Nanobody design against an alphaproteobacterial acylphosphatase

An arginine near the end of a helix marked this site on an acylphosphatase from Alphaproteobacteria. In the starting model, a nanobody engaged both its charged side chain and its backbone. All structures and binding effects described here were inferred by computation, not observed.

Target sequence: MSAPDENRIARHLLIRGRVQGVGFRYWAASEAERRGLAGWVRNRRDGAVELVAAGPAEVVEDFVAACRRGPFRARVDRVEIDAAGEAERANMSADGSFAVLHTI

Starting nanobody: QVQLVESGGGLVQPGRSLRLSCAASGYILSEWATAWYRQAPGKQRELVASIYPSGYTEYADSVKGRFTISRDNGKNTVYLQMNSLKPEDTAVYYCNVIYLGYWGQGTQVTVSS

Predicted starting complex, target first:
Amino acid sequence: MSAPDENRIARHLLIRGRVQGVGFRYWAASEAERRGLAGWVRNRRDGAVELVAAGPAEVVEDFVAACRRGPFRARVDRVEIDAAGEAERANMSADGSFAVLHTI
Amino acid sequence: QVQLVESGGGLVQPGRSLRLSCAASGYILSEWATAWYRQAPGKQRELVASIYPSGYTEYADSVKGRFTISRDNGKNTVYLQMNSLKPEDTAVYYCNVIYLGYWGQGTQVTVSS
């Protein structure tokens, strides 16, 4: 991949509300895949959905906006956003795909 | 079934232009990030240009200012307009949905004097 690195970002999101058991992870994976974003999504035992999305900044921000709405059955109360750190990036697939990870 | 078919390649002189087309069945290209890639003999396939559902586009540094990716949603087709072609642009060009693992035959572009 030879695209300029300065236009690419990775965001880490913690999504809270009625967001588990409503298809959020698979909806998020589908939305990320359509947008060509790398990253991952998982449930957390505290009830949040956690994800990393990486790609062109404008594409990532569009995806974040979609996550604030969520799938039809979700109620998104809060989205906590920061830059993805080394630990969050370590779960990313080498081929640049978007994965659903196990619950932690 | 998903099919992506490239066309529009040919033999051209340096400095000339070509427009490549990528027609799809099984995908609605306006809903999927799509890209043009190229592979020269003995080289790895490289990303050339991307277009995203939002309309955002990206280009490899080697083609910036010369190539334009675009989409016609009514025809479910993505284009690559290649201007100011150089011998270094000689390659087989492929279109694909980003991260999809299936490749078509591609379309050959040869730029030579």

Numbering runs sequentially along each chain, without an antibody scheme. In CDR1, binder E31 formed a salt bridge with that arginine, target R34, while binder A33 made a backbone-to-backbone hydrogen bond to it. CDR2 lay against target P56, E58 and V59, and CDR3 against target G36 and G96. Each round mutated the reference, the best design so far, and was compared with it.

Round 1. E58Q removed the charge from a CDR2 glutamate that paired with target R8 and packed on target P56. The mutation was predicted to be tolerated and was not adopted. Q58 still touched P56, but the salt bridge disappeared, as did some packing by binder Y52 and Y56. That ion pair apparently contributed little overall.

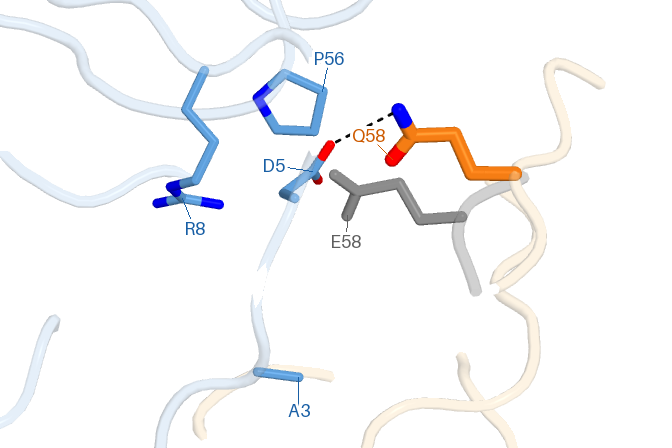
Binder E58Q near target R8 and P56, with the old side chain gray, the new one orange and target residues blue. Each close-up shows one of several predicted models, with close polar atoms joined by dashes; only those that persist from model to model count as bonds in the text.

Round 2. E58Q returned alongside L100N, which replaced a CDR3 leucine lacking steady target contact. Predicted to be advantageous, the pair became the reference. Q58 again kept only target P56, binder Y56 lost that proline, and N100 found no steady partner. Since E58Q alone was neutral, L100N probably made the difference, although the contacts did not explain how.

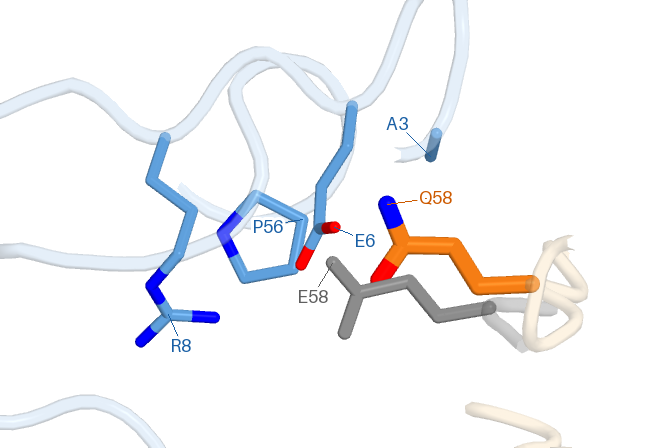
Binder E58Q with target E6, R8 and P56.

Round 3. P53V replaced a CDR2 proline that only grazed target R34. The prediction was that this would be damaging. Valine made equally scant contact, and binder Y56 regained target P56, but binder Y99 lost a hydrogen bond to the backbone of target G36. Proline's restricted backbone may have helped shape the loop.

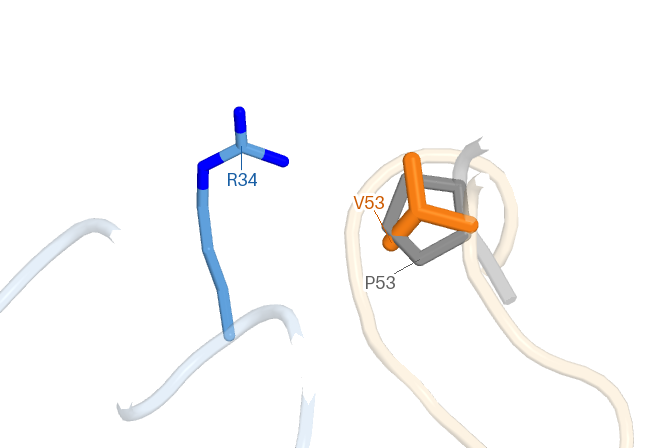
Binder P53V beside target R34.

Round 4. Y56F removed the hydroxyl from a CDR2 tyrosine resting on target E58 and V59. It was predicted to be tolerated, and the reference stood. Phenylalanine preserved both contacts, suggesting that the ring did the packing and the hydroxyl was dispensable.

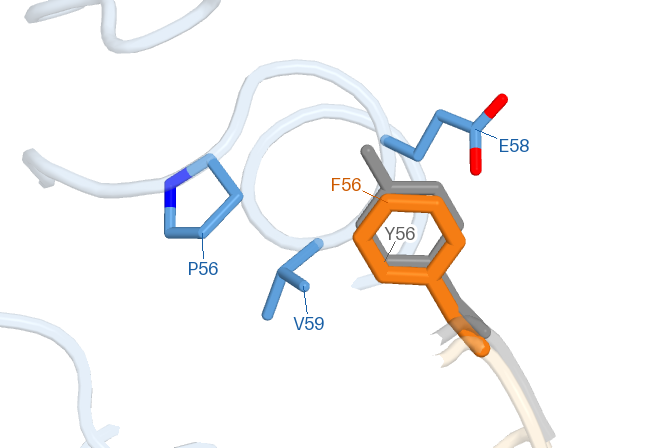
Binder Y56F with target P56, E58 and V59.

Round 5. In CDR1, W32Y shrank the aromatic residue lying across target E33 and R34. A damaging effect was predicted. Tyrosine reached only R34, and binder Y99 again lost its bond to target G36. In this background, the broader indole seemed to cover the helix better.

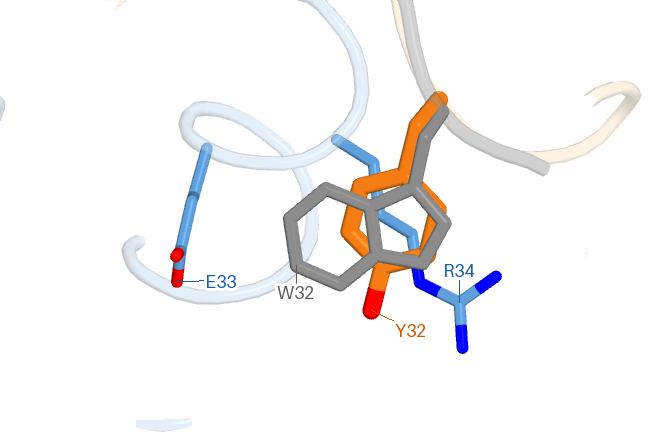
Binder W32Y against target E33 and R34.

Round 6. P53W put tryptophan in place of the CDR2 proline at the fringe of target R34. This was predicted to be severely damaging, and no reliable binding arrangement emerged. As with valine, the loop lost proline's constraint, and the added bulk may also have crowded the helix.

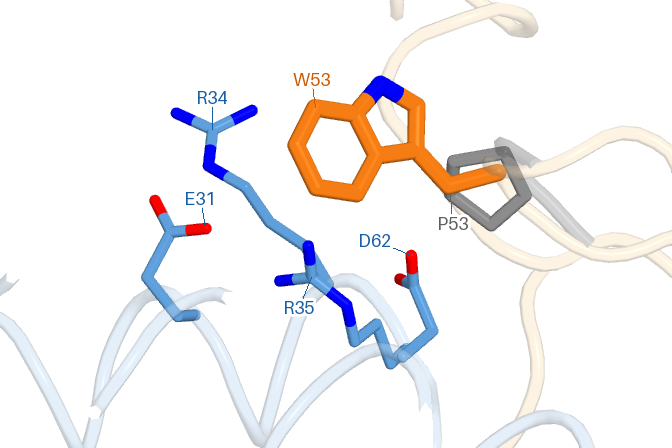
Binder P53W, overlaid on the reference pose, near target R34, R35 and D62.

Round 7. Y52M exchanged the CDR2 tyrosine on target V59 for a flexible hydrophobic chain. The mutation was predicted to be highly damaging, leaving the nanobody's placement uncertain. Hydrophobicity alone seemed insufficient where a broad, rigid ring had been.

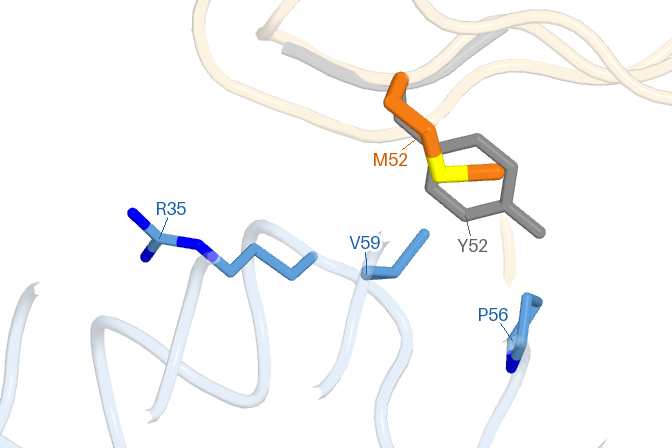
Binder Y52M, overlaid on the reference pose, with target R35, P56 and V59.

Round 8. I98Q made a polar residue of the CDR3 isoleucine packed against target G36. The predicted effect was strongly damaging, with no dependable pose. Glycine leaves its backbone open to close packing, which probably suited a nonpolar side chain better than an amide needing hydrogen-bond partners.

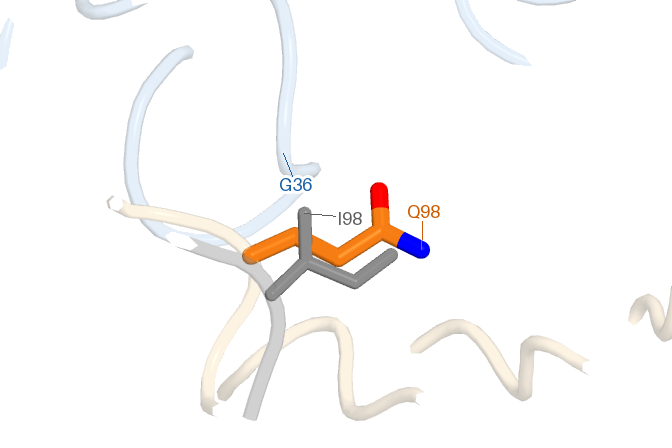
Binder I98Q at target G36.

Round 9. S54N lengthened a CDR2 serine that scarcely reached target D62. It was predicted to be advantageous and was carried forward. Asparagine packed on D62, binder Y56 recovered target P56, and framework L47 gained target P4. A slightly longer polar side chain plausibly closed a gap beside this acidic helix.

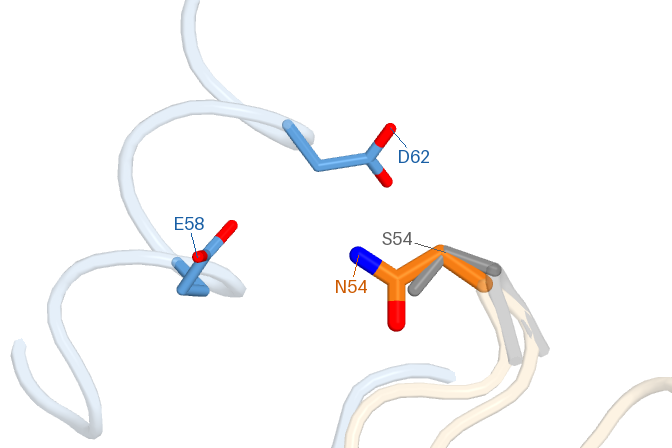
Binder S54N with target E58 and D62.

Round 10. P53V was tried on the new reference, where the proline brushed target R34 and R35. Once more it was predicted to be damaging. Valine retained those faint contacts, but binder L47 lost target A3 and P4. Such distant losses fitted a role for proline in positioning the nanobody.

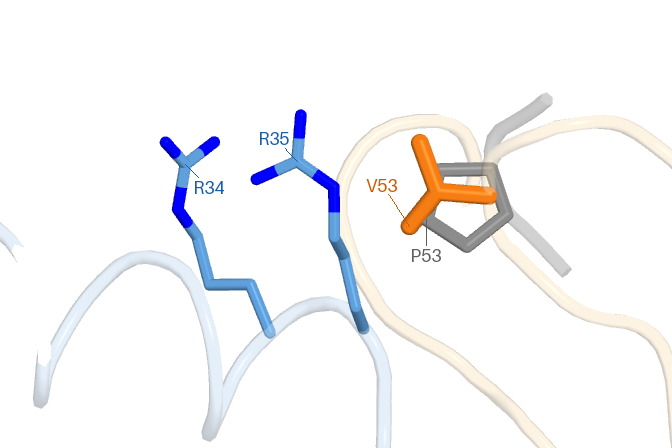
Binder P53V near target R34 and R35.

Round 11. W32Q and Y99T removed two aromatics, the CDR1 tryptophan on target E33 and R34 and the CDR3 tyrosine on target G36 and G96. Together they were predicted to be severely damaging, and the complex could not be modelled with confidence. Lost cover over the helix was a possible cause, but neither mutation was tested alone.

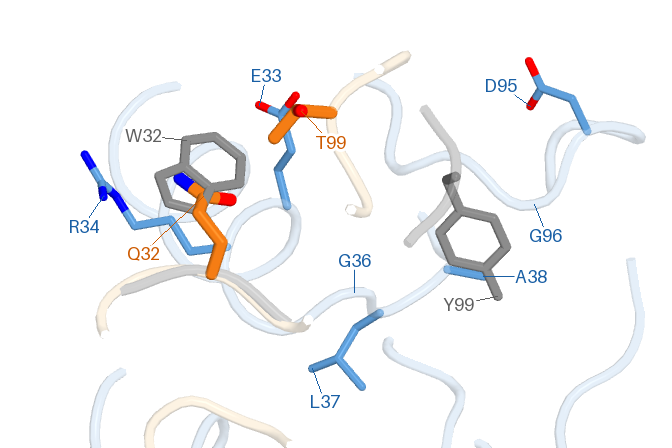
Binder W32Q and Y99T, overlaid on the reference pose, with target E33, R34, G36 and G96.

Round 12. E31Y replaced the CDR1 glutamate that formed the salt bridge with target R34. It was predicted to be very damaging. Tyrosine packed on R34 and a backbone hydrogen bond formed, but the pose shifted. These contacts apparently could not substitute for a carboxylate facing the arginine's positive charge.

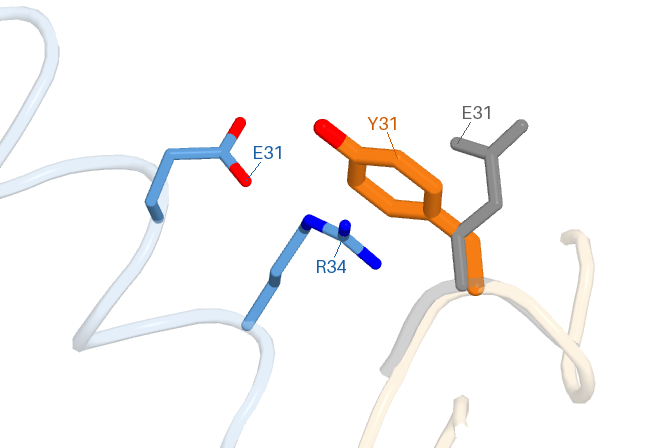
Binder E31Y with the target's R34 and E31.

Round 13. Y56D introduced an acid where the CDR2 ring covered target P56, E58 and V59. The prediction was heavily damaging, with no trustworthy placement. Unlike phenylalanine, aspartate offered little nonpolar surface, and it was probably repelled by target E58.

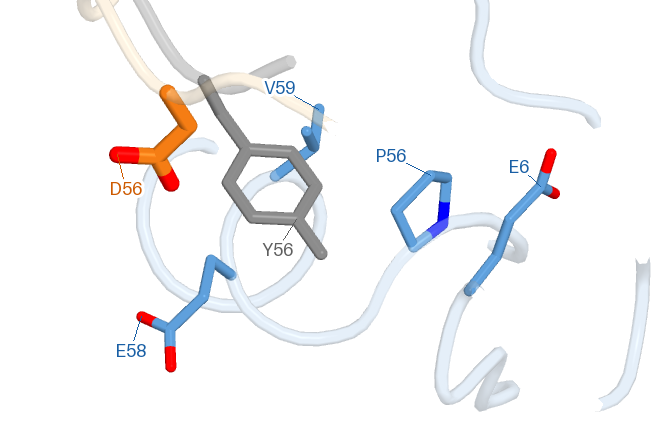
Binder Y56D among target E6, P56, E58 and V59.

Round 14. Y52V shortened the CDR2 tyrosine, which now contacted both target P56 and V59. Valine was predicted to be severely damaging and yielded no convincing complex. Together with the methionine result, this suggested that the patch needed an aromatic side chain's size and shape.

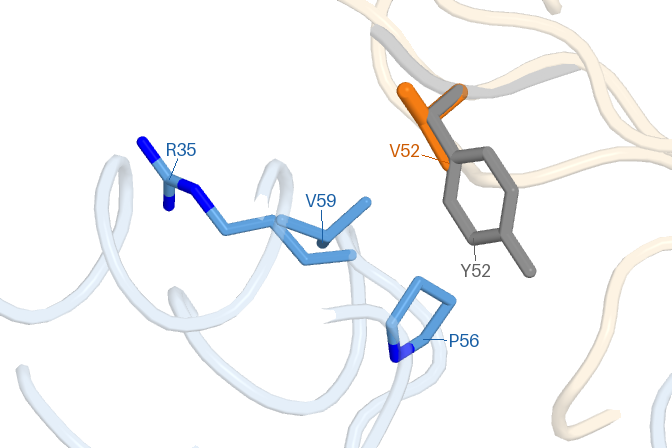
Binder Y52V, overlaid on the reference pose, with target R35, P56 and V59.

Round 15. W32K replaced the CDR1 tryptophan on target E33 and R34, while Q58V replaced the CDR2 glutamine on target P56. The combination was predicted to be highly damaging, and its pose was unresolved. Lysine beside R34 could have added repulsion while giving up ring packing, but the two mutations' effects could not be separated.

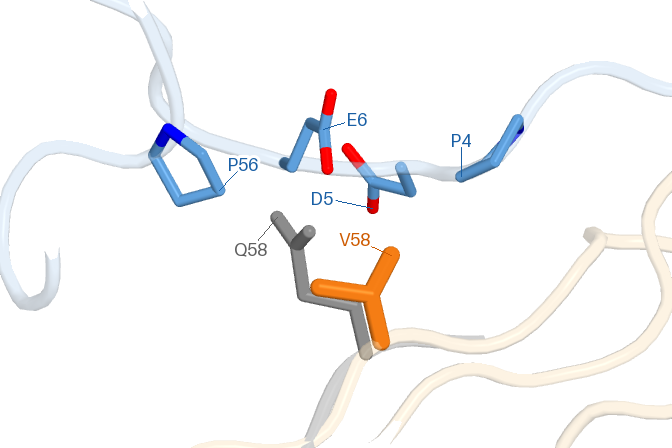
Binder Q58V near target P4, E6 and P56.

Round 16. Y99N put a small amide in place of the CDR3 tyrosine on target G36 and G96. The mutation was predicted to be advantageous, giving a new reference. Asparagine made only marginal contact with the glycines, while binder Q58 gained a hydrogen bond to the backbone of target E6. Removing the ring may have let the nanobody settle better elsewhere.

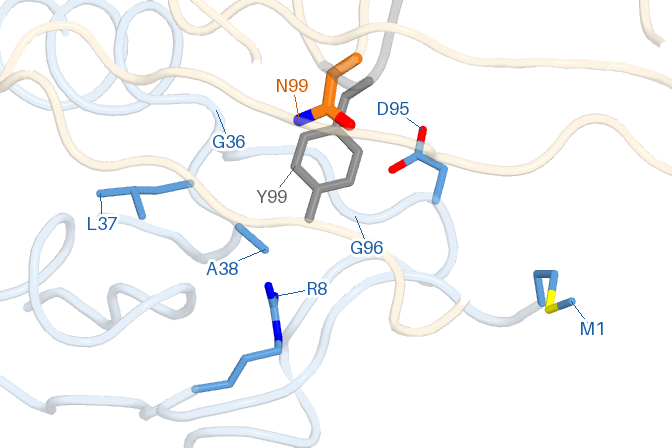
Binder Y99N with target G36, D95 and G96.

Round 17. N54W enlarged the CDR2 asparagine, by now hydrogen-bonded to the backbone of target E58. A strongly damaging effect was predicted, and no credible pose remained. Tryptophan probably could not reproduce that bond or fit a space that had accommodated serine and asparagine.

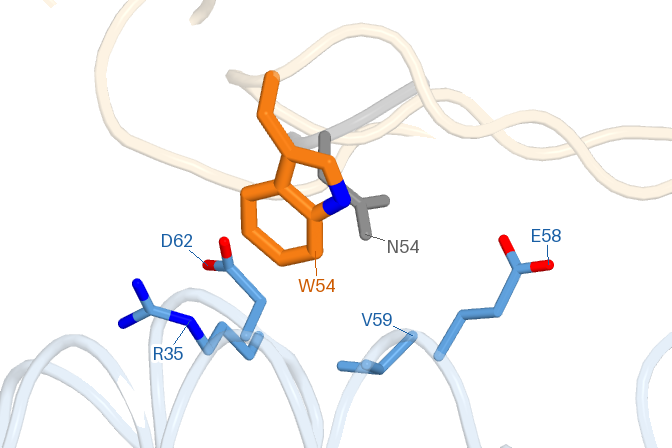
Binder N54W among target R35, E58, V59 and D62.

Round 18. W32Y altered the CDR1 ring on target E33 and R34, and Q58A trimmed the CDR2 glutamine that bonded to target E6 and packed on target P56. The pair was predicted to be tolerated and was not adopted. Y32 touched only R34 and A58 only E6. Binder N54 lost its backbone bond, and framework K64 lost a salt bridge with target E6. These losses did not explain the unchanged result; Q58A or the mutations adopted since round 5 may have offset the tyrosine's cost.

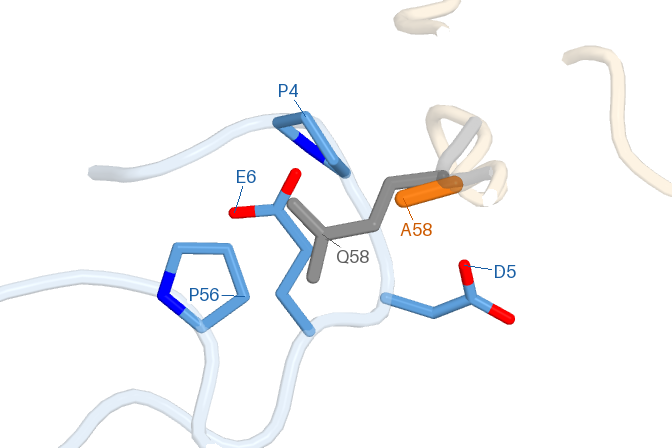
Binder Q58A with target P4, E6 and P56.

The best design was that of round 16, carrying S54N, E58Q, Y99N and L100N. It was predicted to bind far better than the start, with moderate confidence in the modelled interface.

Final nanobody: QVQLVESGGGLVQPGRSLRLSCAASGYILSEWATAWYRQAPGKQRELVASIYPNGYTQYADSVKGRFTISRDNGKNTVYLQMNSLKPEDTAVYYCNVINNGYWGQGTQVTVSS

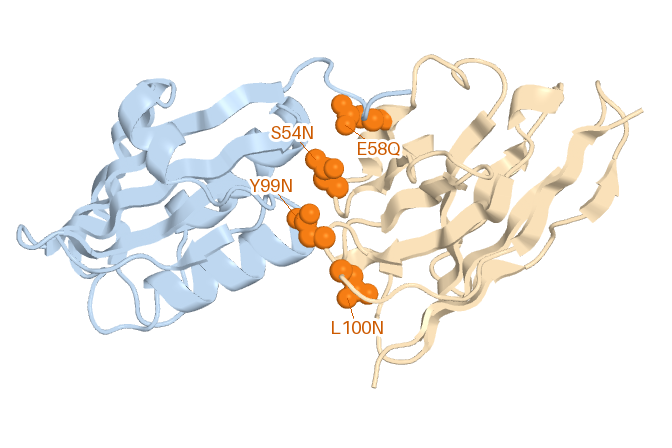
The final complex, with the target pale blue, the binder pale orange and side chains differing from the start as orange spheres.

Against this target, the predictions favored engaging R34 with an acid at binder position 31, a large aromatic at 32, preferably tryptophan, and the backbone bond from 33. The target's P56 and V59 patch favored rings at binder 52 and 56, with phenylalanine acceptable at 56. Target G36 favored nonpolar isoleucine at binder 98.

Around this core, the predictions preferred proline at binder 53 and asparagine at 54, 99 and probably 100. Binder 58 did not need its charge, and framework L47 and K64 added contacts with the target's N-terminal loop. The mutations to avoid were those that removed the acid at 31 or the rings at 52 and 56, replaced proline 53, put bulk at 54 or made 98 polar. Nonaromatic residues at 32 were also suspect, though tested only in pairs.